# Tuning a minibinder against an Alicyclobacillus DUF1659 protein

The target is a DUF1659 domain-containing protein from Alicyclobacillus.

Target sequence: MAQTTPVSRILQIQTQNGTTASGQPKMRNTNYANVAMNASDDDLLAVGQALAALIGEPLVQIARVDQVVITQDASASTSPTTGA

Starting minibinder: SLSADEAVAIVEKRINEAVEAGQPLSSVLKQAPDYRLELQKKLKSKEEQEEFLRKMVKVFFEAIEEYRKREEEQQ

A model of the two together, with the target as the first chain:
Amino acid sequence: MAQTTPVSRILQIQTQNGTTASGQPKMRNTNYANVAMNASDDDLLAVGQALAALIGEPLVQIARVDQVVITQDASASTSPTTGA
Amino acid sequence: SLSADEAVAIVEKRINEAVEAGQPLSSVLKQAPDYRLELQKKLKSKEEQEEFLRKMVKVFFEAIEEYRKREEEQQ
């Protein structure tokens, strides 16, 4: 049986930061680490919209990037407290 | 004009007051455009504006953690 362990959660704010020399929209990705792991998607959306408003650039997308580690769940059996 | 630290302190104080007054999280976060419109003119440089934004991320997530704590207390 496998178990996932959350390692990090990043809130990514994609905004349009002008145009490129070729006239295409220039995208700016702003990543914010230290996102609360228990934050709901509603909270992340609200914070992302607030951050985009502070950046002052048109919001393109808000994304949550989760990193998890997948391990063999040997600890799902009761792990003894190994102390002296 | 304001430094980034002074602008952050202004916004942080208002957010903390709203949180302690029990305003909903959505209402607290909706104030962000007003802060930008008022404070951007007072920040001197692009570097100060970028520092302000970076620090405001932390402030917003601290507010979310406070709301999480309040929700747990209601249960």
């Amino acid at each position: 049986m496998a178990q996932t362990t959350p390692v990090s959660r990043i809130l990514q704010i994609q905004t349009q930061n002008g145009t490129t020399a070729s006239g295409q929209p220039k995208m700016r990705n702003t990543n914010y680490a230290n996102v609360a792991m228990n934050a709901s998607d509603d909270d992340l959306l609200a914070v992302g919209q607030a951050l985009a408003a502070l950046i002052g650039e048109p919001l393109v997308q808000i994304a949550r990037v989760d990193q998890v580690v997948i391990t063999q769940d040997a600890s799902a059996s009761t792990s003894p407290t190994t102390g002296a | 004009s304001l430094s980034a630290d002074e602008a952050v302190a202004i916004v942080e104080k208002r957010i903390n007051e709203a949180v302690e007054a029990g305003q909903p999280l959505s209402s607290v976060l909706k104030q962000a455009p007003d802060y930008r419109l008022e404070l951007q003119k007072k920040l001197k440089s692009k570097e100060e504006q970028e520092e302000f934004l970076r620090k405001m991320v932390k402030v917003f997530f601290e507010a979310i953690e406070e709301y999480r704590k309040r929700e747990e207390e209601q249960q």

Every structure and binding outcome here is a computed prediction, and none has been checked by experiment.

## The binder's second and third helices

What happens if the binder's proline 33 goes to serine in helix 2, and leucine 53 to tyrosine in helix 3? The result is expected to be a weaker binder. Neither it nor the starting design can be placed reliably on the target, so contacts cannot say why. The starting design remains the reference, the best design so far, against which each step is compared.

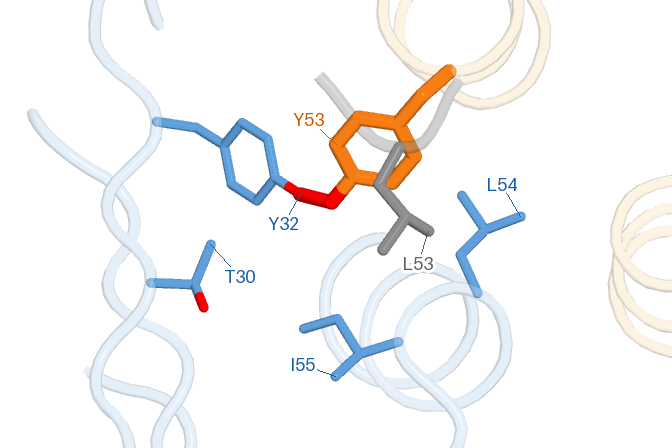
Leucine 53 to tyrosine near the target's Tyr32, Leu54 and Ile55, with the old side chain gray, the new one orange and target residues blue. Here and below, any dashes link polar atoms that lie close in one sampled model; the text counts only contacts that most of the models share.

How about proline 33 to glycine alone? Expected binding is about the same. The model now settles on a binding position, with Gly33 grazing the target's Ala53 and Leu54, but the mutation is not kept.

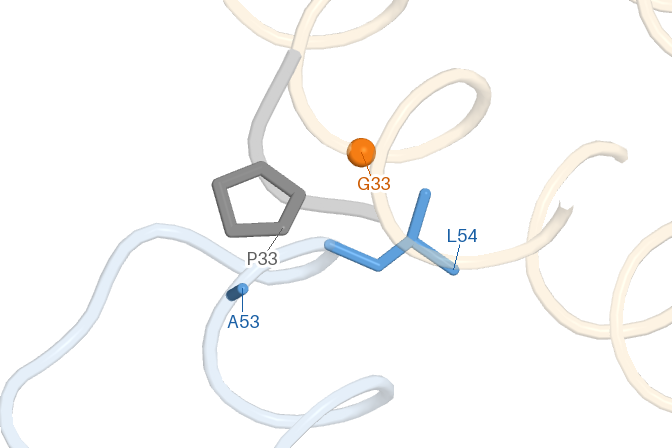
Proline 33 to glycine, beside the target's Ala53 and Leu54.

What does arginine 36 to methionine do, a turn further along helix 2? This design is expected to be a stronger binder, and it becomes the reference. Where the starting design has no dependable placement, Met36 rests against the target's Leu54. A flexible, nonpolar side chain plausibly suits that greasy leucine.

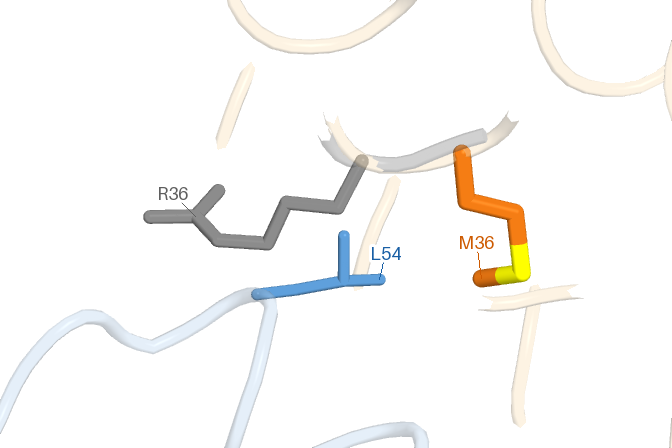
Arginine 36 to methionine at the target's Leu54, with the old binder laid onto the new pose.

And methionine 36 to isoleucine, together with glutamine 40 to tryptophan in the same helix? The prediction is a weaker binder, so Met36 stays. In the reference, Met36 touches the target's Leu54 and Gln40 hydrogen bonds to that leucine's backbone, whereas the variant's placement is uncertain. Branched isoleucine or bulky tryptophan may fit poorly, but their effects cannot be separated.

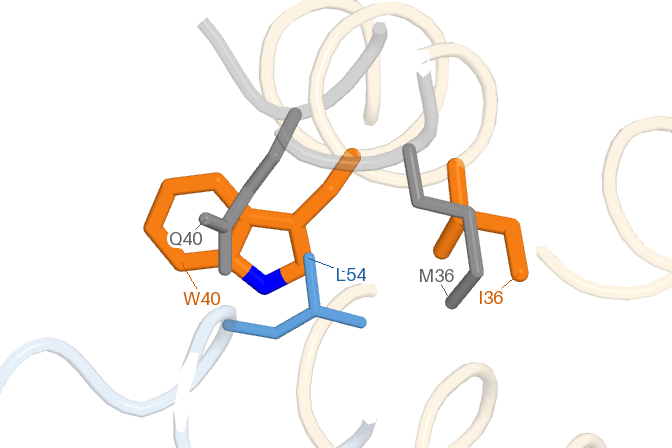
Methionine 36 to isoleucine and glutamine 40 to tryptophan, near the target's Leu54.

## The hydrophobic patch around the target's Leu51

How does helix 3 respond to leucine 53 to tyrosine plus valine 57 to tryptophan? Predicted binding hardly changes, and the reference stands. Tyr53 keeps the leucine's contacts with the target's Tyr32 and Leu54 and adds Leu51 and Ile55, while Trp57 meets Tyr32 and Leu51 as valine does. Among other shifts, the binder's Phe61 leaves the target's Ala39, Leu44 and Val47 for Leu11, so gains and losses may cancel.

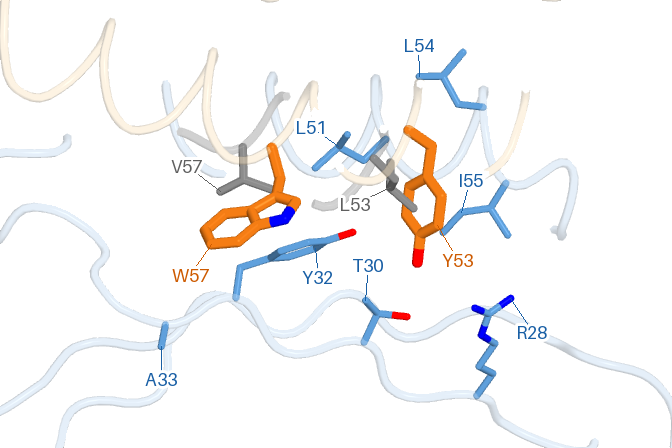
Leucine 53 to tyrosine and valine 57 to tryptophan, around the target's Tyr32, Leu51, Leu54 and Ile55.

What about leucine 37 to tyrosine in helix 2, with phenylalanine 60 to glutamine in helix 3? The pair is expected to bind about as well as the reference and is set aside. Tyr37 only skims the target's Leu54, which Leu37 lies against, and Gln60 retains Val47 but gives up Ala50 and Leu51. New contacts elsewhere, including the binder's Met56 with the target's Leu54, may compensate.

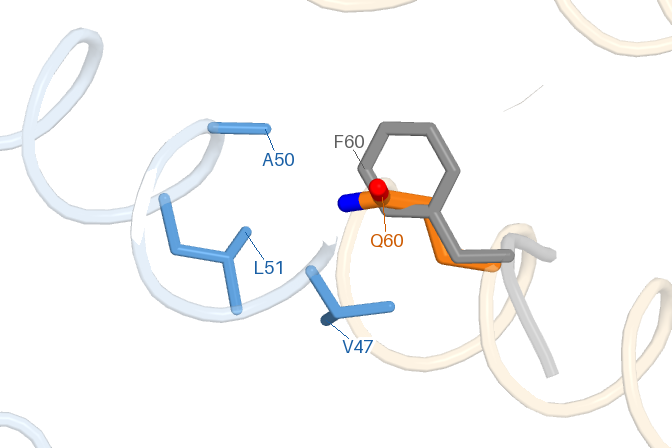
Phenylalanine 60 to glutamine, facing the target's Val47, Ala50 and Leu51.

## The helix end at the target's Leu54

What follows from changing methionine 36 to arginine, along with glutamine 49 to tyrosine in helix 3? A stronger binder is expected, and both mutations enter the reference. Gln49 has no lasting contact, but Tyr49 leans on the target's Leu54 and hydrogen bonds to its backbone. Arg36 touches Leu54 as methionine does, and also reaches Gly56 and bonds to the backbone of Ala53.

Helix ends often expose backbone carbonyls, which may explain why hydrogen bond donors suit this spot. Because Arg36 restores the original residue, Tyr49 alone accounts for the predicted gain over the starting design.

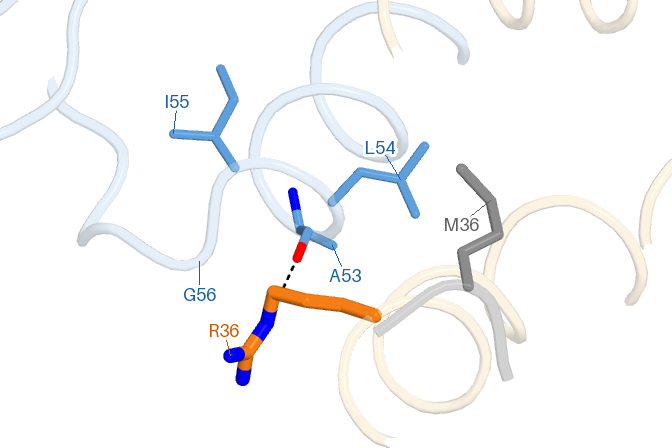
Methionine 36 to arginine beside the target's Ala53 through Gly56, with the old binder laid onto the new pose.

Where does tyrosine 49 to isoleucine lead, paired with methionine 56 to lysine in helix 3? It is expected to give a far weaker binder, and is dropped. Both original residues touch the target's Leu54, while the variant has no reliable placement. Isoleucine cannot supply tyrosine's hydrogen bond and lysine brings charge to a nonpolar contact, so either could contribute.

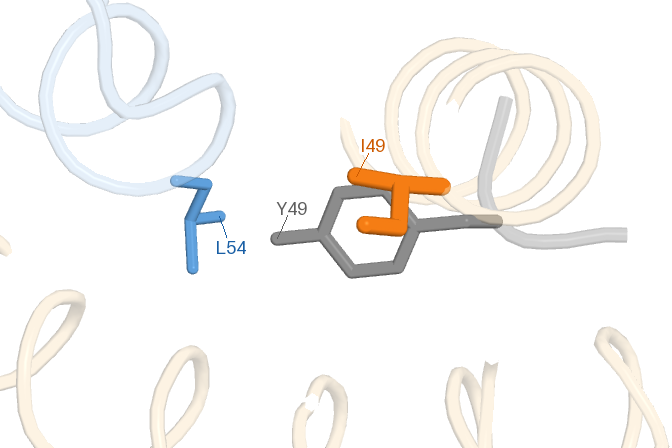
Tyrosine 49 to isoleucine, next to the target's Leu54.

What does proline 33 to glycine do in this background, joined by glutamine 74 to asparagine at the end of helix 3? The design is expected to be a stronger binder and takes over as the reference. Pro33's contact with the target's Ala53 gives way to a light brush against Ala53 and Leu54, and the binder's Ala32 and Met56 lose their contacts. Position 74 has no persistent partner either way, so the contacts do not explain the gain.

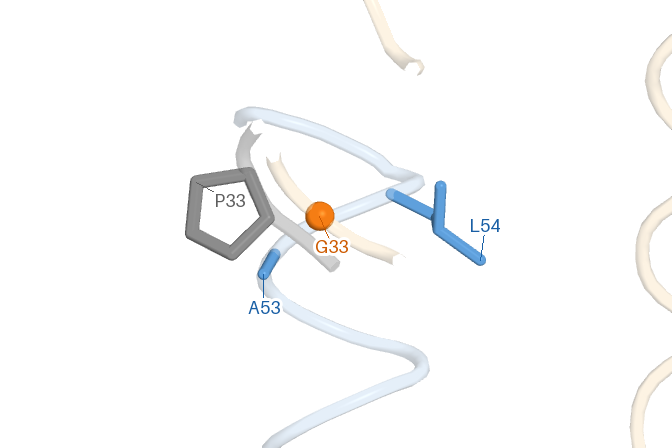
Proline 33 to glycine, with the target's Ala53 and Leu54.

## Along the target's helix, from Asp43 to Ile55

How do tyrosine 49 to asparagine and phenylalanine 60 to tryptophan fare in helix 3? Binding is predicted to be far weaker, and neither is kept. In the reference, Tyr49 holds the target's Leu54 and Phe60 covers Val47, Ala50, Leu51 and Leu54. The variant finds no convincing position, perhaps because asparagine is too short or tryptophan too large.

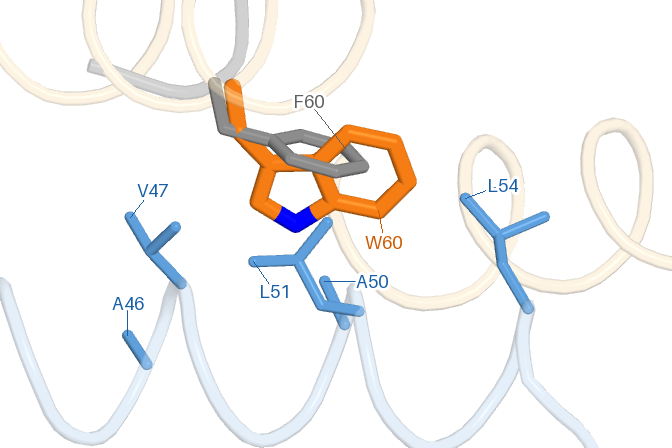
Phenylalanine 60 to tryptophan near the target's Val47, Ala50, Leu51 and Leu54, with the variant laid onto the reference pose.

Further along that helix, what of phenylalanine 61 to asparagine and isoleucine 64 to arginine? This variant is also expected to be a much weaker binder, leaving the reference unchanged. Phe61 nestles among the target's Val35, Ala39, Asp43, Leu44 and Val47, and Ile64 lies against Asp43. Arginine could in principle pair with that aspartate, but the placement becomes uncertain, plausibly through lost nonpolar contact.

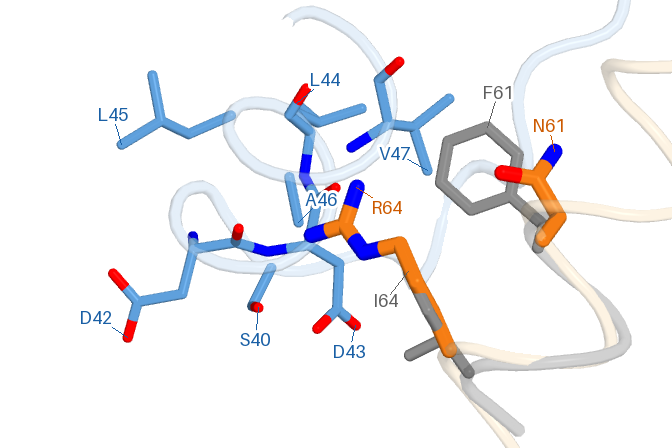
Phenylalanine 61 to asparagine and isoleucine 64 to arginine near the target's Asp43, Leu44 and Val47, with the variant laid onto the reference pose.

What if arginine 36 goes to asparagine in helix 2, and phenylalanine 52 to tyrosine in helix 3? A far weaker binder is expected, and the pair is discarded. Arg36 reaches the target's Leu54 and Gly56, and Phe52 also meets Leu54, but the variant cannot be positioned with confidence. Shorter reach at 36 or a polar hydroxyl at 52 could be responsible.

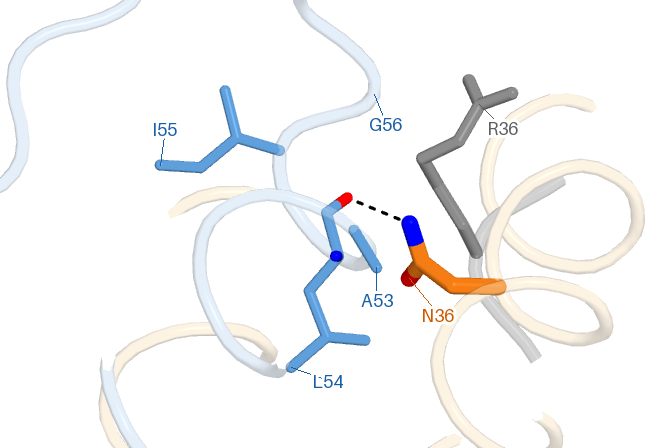
Arginine 36 to asparagine, by the target's Ala53 through Gly56.

What comes of leucine 29 to tyrosine in helix 2, plus tyrosine 49 to phenylalanine in helix 3? The model expects a weaker binder, so the reference holds. Tyr29 keeps the leucine's contact with the target's Ala46 and adds Ala50, while Phe49 loses the backbone hydrogen bond and scarcely reaches Leu54. That suggests Tyr49's hydroxyl matters, though this step does not isolate it.

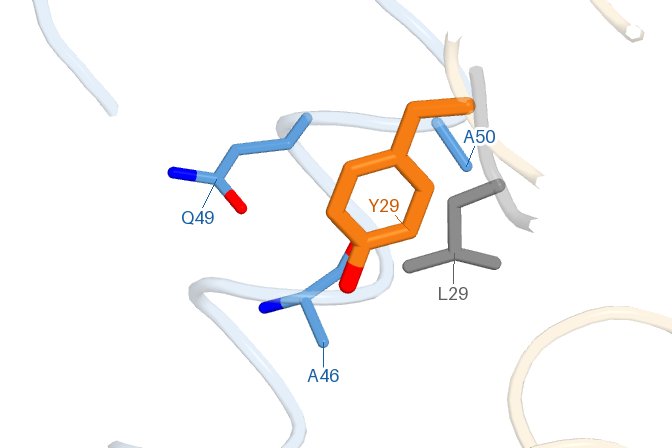
Leucine 29 to tyrosine near the target's Ala46, Gln49 and Ala50, with the old binder laid onto the new pose.

And tyrosine 49 to arginine with phenylalanine 61 to leucine, both in helix 3? Expected binding is far weaker, and both are left behind. The mutations replace the ring at the target's Leu54 and the ring near Val35 and Leu44, and no dependable placement remains. Arginine can donate hydrogen bonds, but it may not reproduce tyrosine's shape and direction.

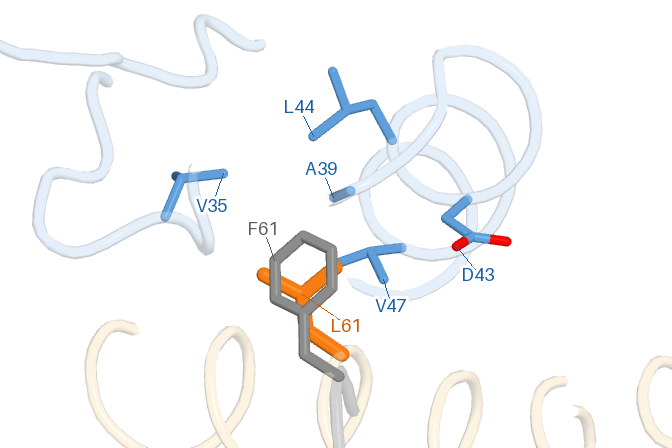
Phenylalanine 61 to leucine among the target's Val35, Ala39, Asp43, Leu44 and Val47, with the variant laid onto the reference pose.

## The rim of the interface and the Phe61 site

What is the effect of glutamine 40 to leucine in helix 2 and tyrosine 67 to histidine in helix 3? Together they are expected to make a stronger binder, which becomes the reference. Gln40 only grazes the target's Leu54 and Ile55, and Leu40 has no steady partner, nor does either residue at 67. The binder's Ala32 regains contact with the target's Leu54, but the contacts offer little other explanation.

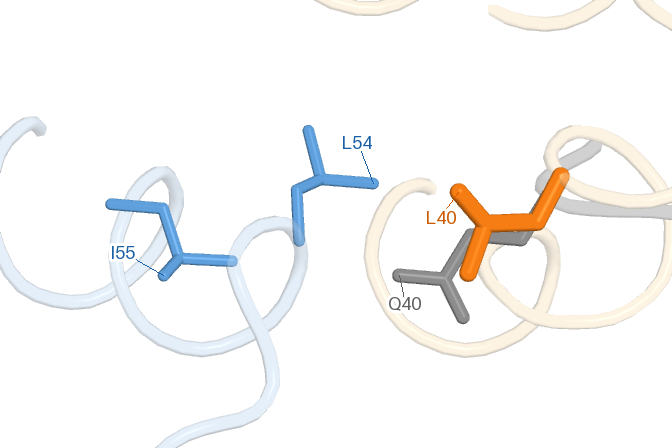
Glutamine 40 to leucine, near the target's Leu54 and Ile55.

How does phenylalanine 61 to leucine behave alongside serine 27 to alanine in helix 2? Predicted binding is essentially unchanged, and the reference stays. Position 27 makes no lasting contact in either form, while Leu61 keeps the target's Ala39 and Val47 and loses Val35, Asp43 and Leu44. This tolerance points to Arg49 as the likelier cause of the earlier large drop, although the backgrounds differ.

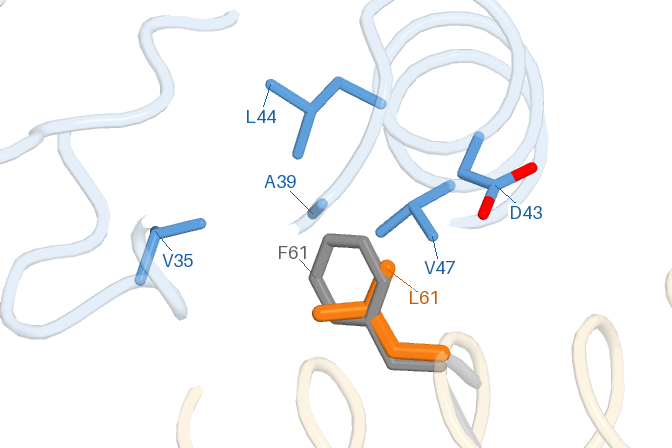
Phenylalanine 61 to leucine, with the target's Val35, Ala39, Asp43, Leu44 and Val47.

What does leucine 29 to proline do within helix 2? It is expected to make a far weaker binder and is rejected. The contact moves from the target's Ala46 to its Gln49 and Ala50, while the binder's Ile64 picks up Ala46. Proline lacks the backbone NH used in helical hydrogen bonding, so it may distort the helix here.

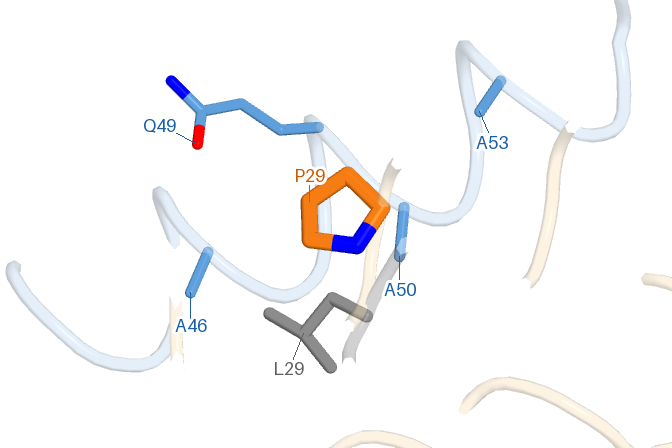
Leucine 29 to proline near the target's Ala46, Gln49, Ala50 and Ala53, with the old binder laid onto the new pose.

## The whole interface

The best design overall is: SLSADEAVAIVEKRINEAVEAGQPLSSVLKQAGDYRLELLKKLKSKEEYEEFLRKMVKVFFEAIEEHRKREEENQ

It carries proline 33 to glycine, glutamine 40 to leucine, glutamine 49 to tyrosine, tyrosine 67 to histidine and glutamine 74 to asparagine. It is expected to be a far stronger binder than the starting design, and its interface is modelled with confidence.

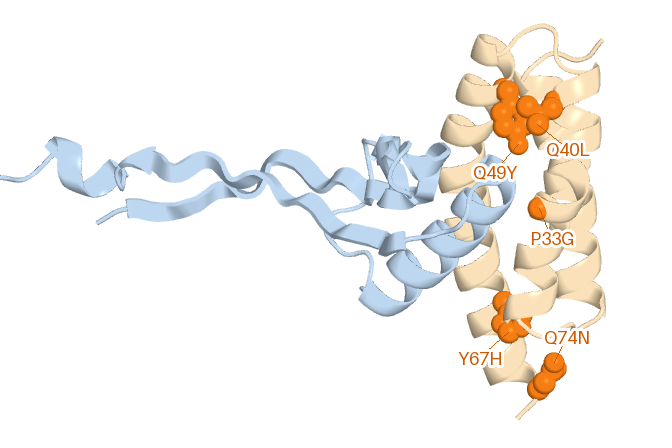
The whole complex, with the target pale blue, the binder pale orange and side chains that differ from the start as orange spheres.

The predictions favor a binder that surrounds the target's Leu54 with nonpolar surface and offers hydrogen bonds to the nearby backbone. Tyrosine at binder position 49 is the best-supported choice, since every variant replacing it is predicted weaker, though each has a second mutation. Position 36 appears to suit a long, flexible side chain, with arginine adding bonds to the backbone of the target's Leu54 and Ile55. The binder's Ala32, Phe52 and Leu53 close in around the same leucine.

Helix 3 carries most of the remaining interface, largely through hydrophobic side chains. Its Leu53, Arg54 and Val57 meet the target's Tyr32, its Phe60 spans the target's Val47 to Leu54, and its Phe61 fills the site by the target's Val35 and Leu44. At the target's Asp43, Ile64 makes contact and Arg68 forms a salt bridge. There is some latitude, as variants with Gln60, Leu61 or larger rings at 53 and 57 can hold level.

The predictions argue against proline at 29 and against giving up Tyr49. They also disfavor, at least as pairs, Asn61 with Arg64, Asn36 with Tyr52, and Ile36 with Trp40. What they favor is intact helices presenting a fitted nonpolar face, with hydrogen bond donors that reach the end of the target's helix.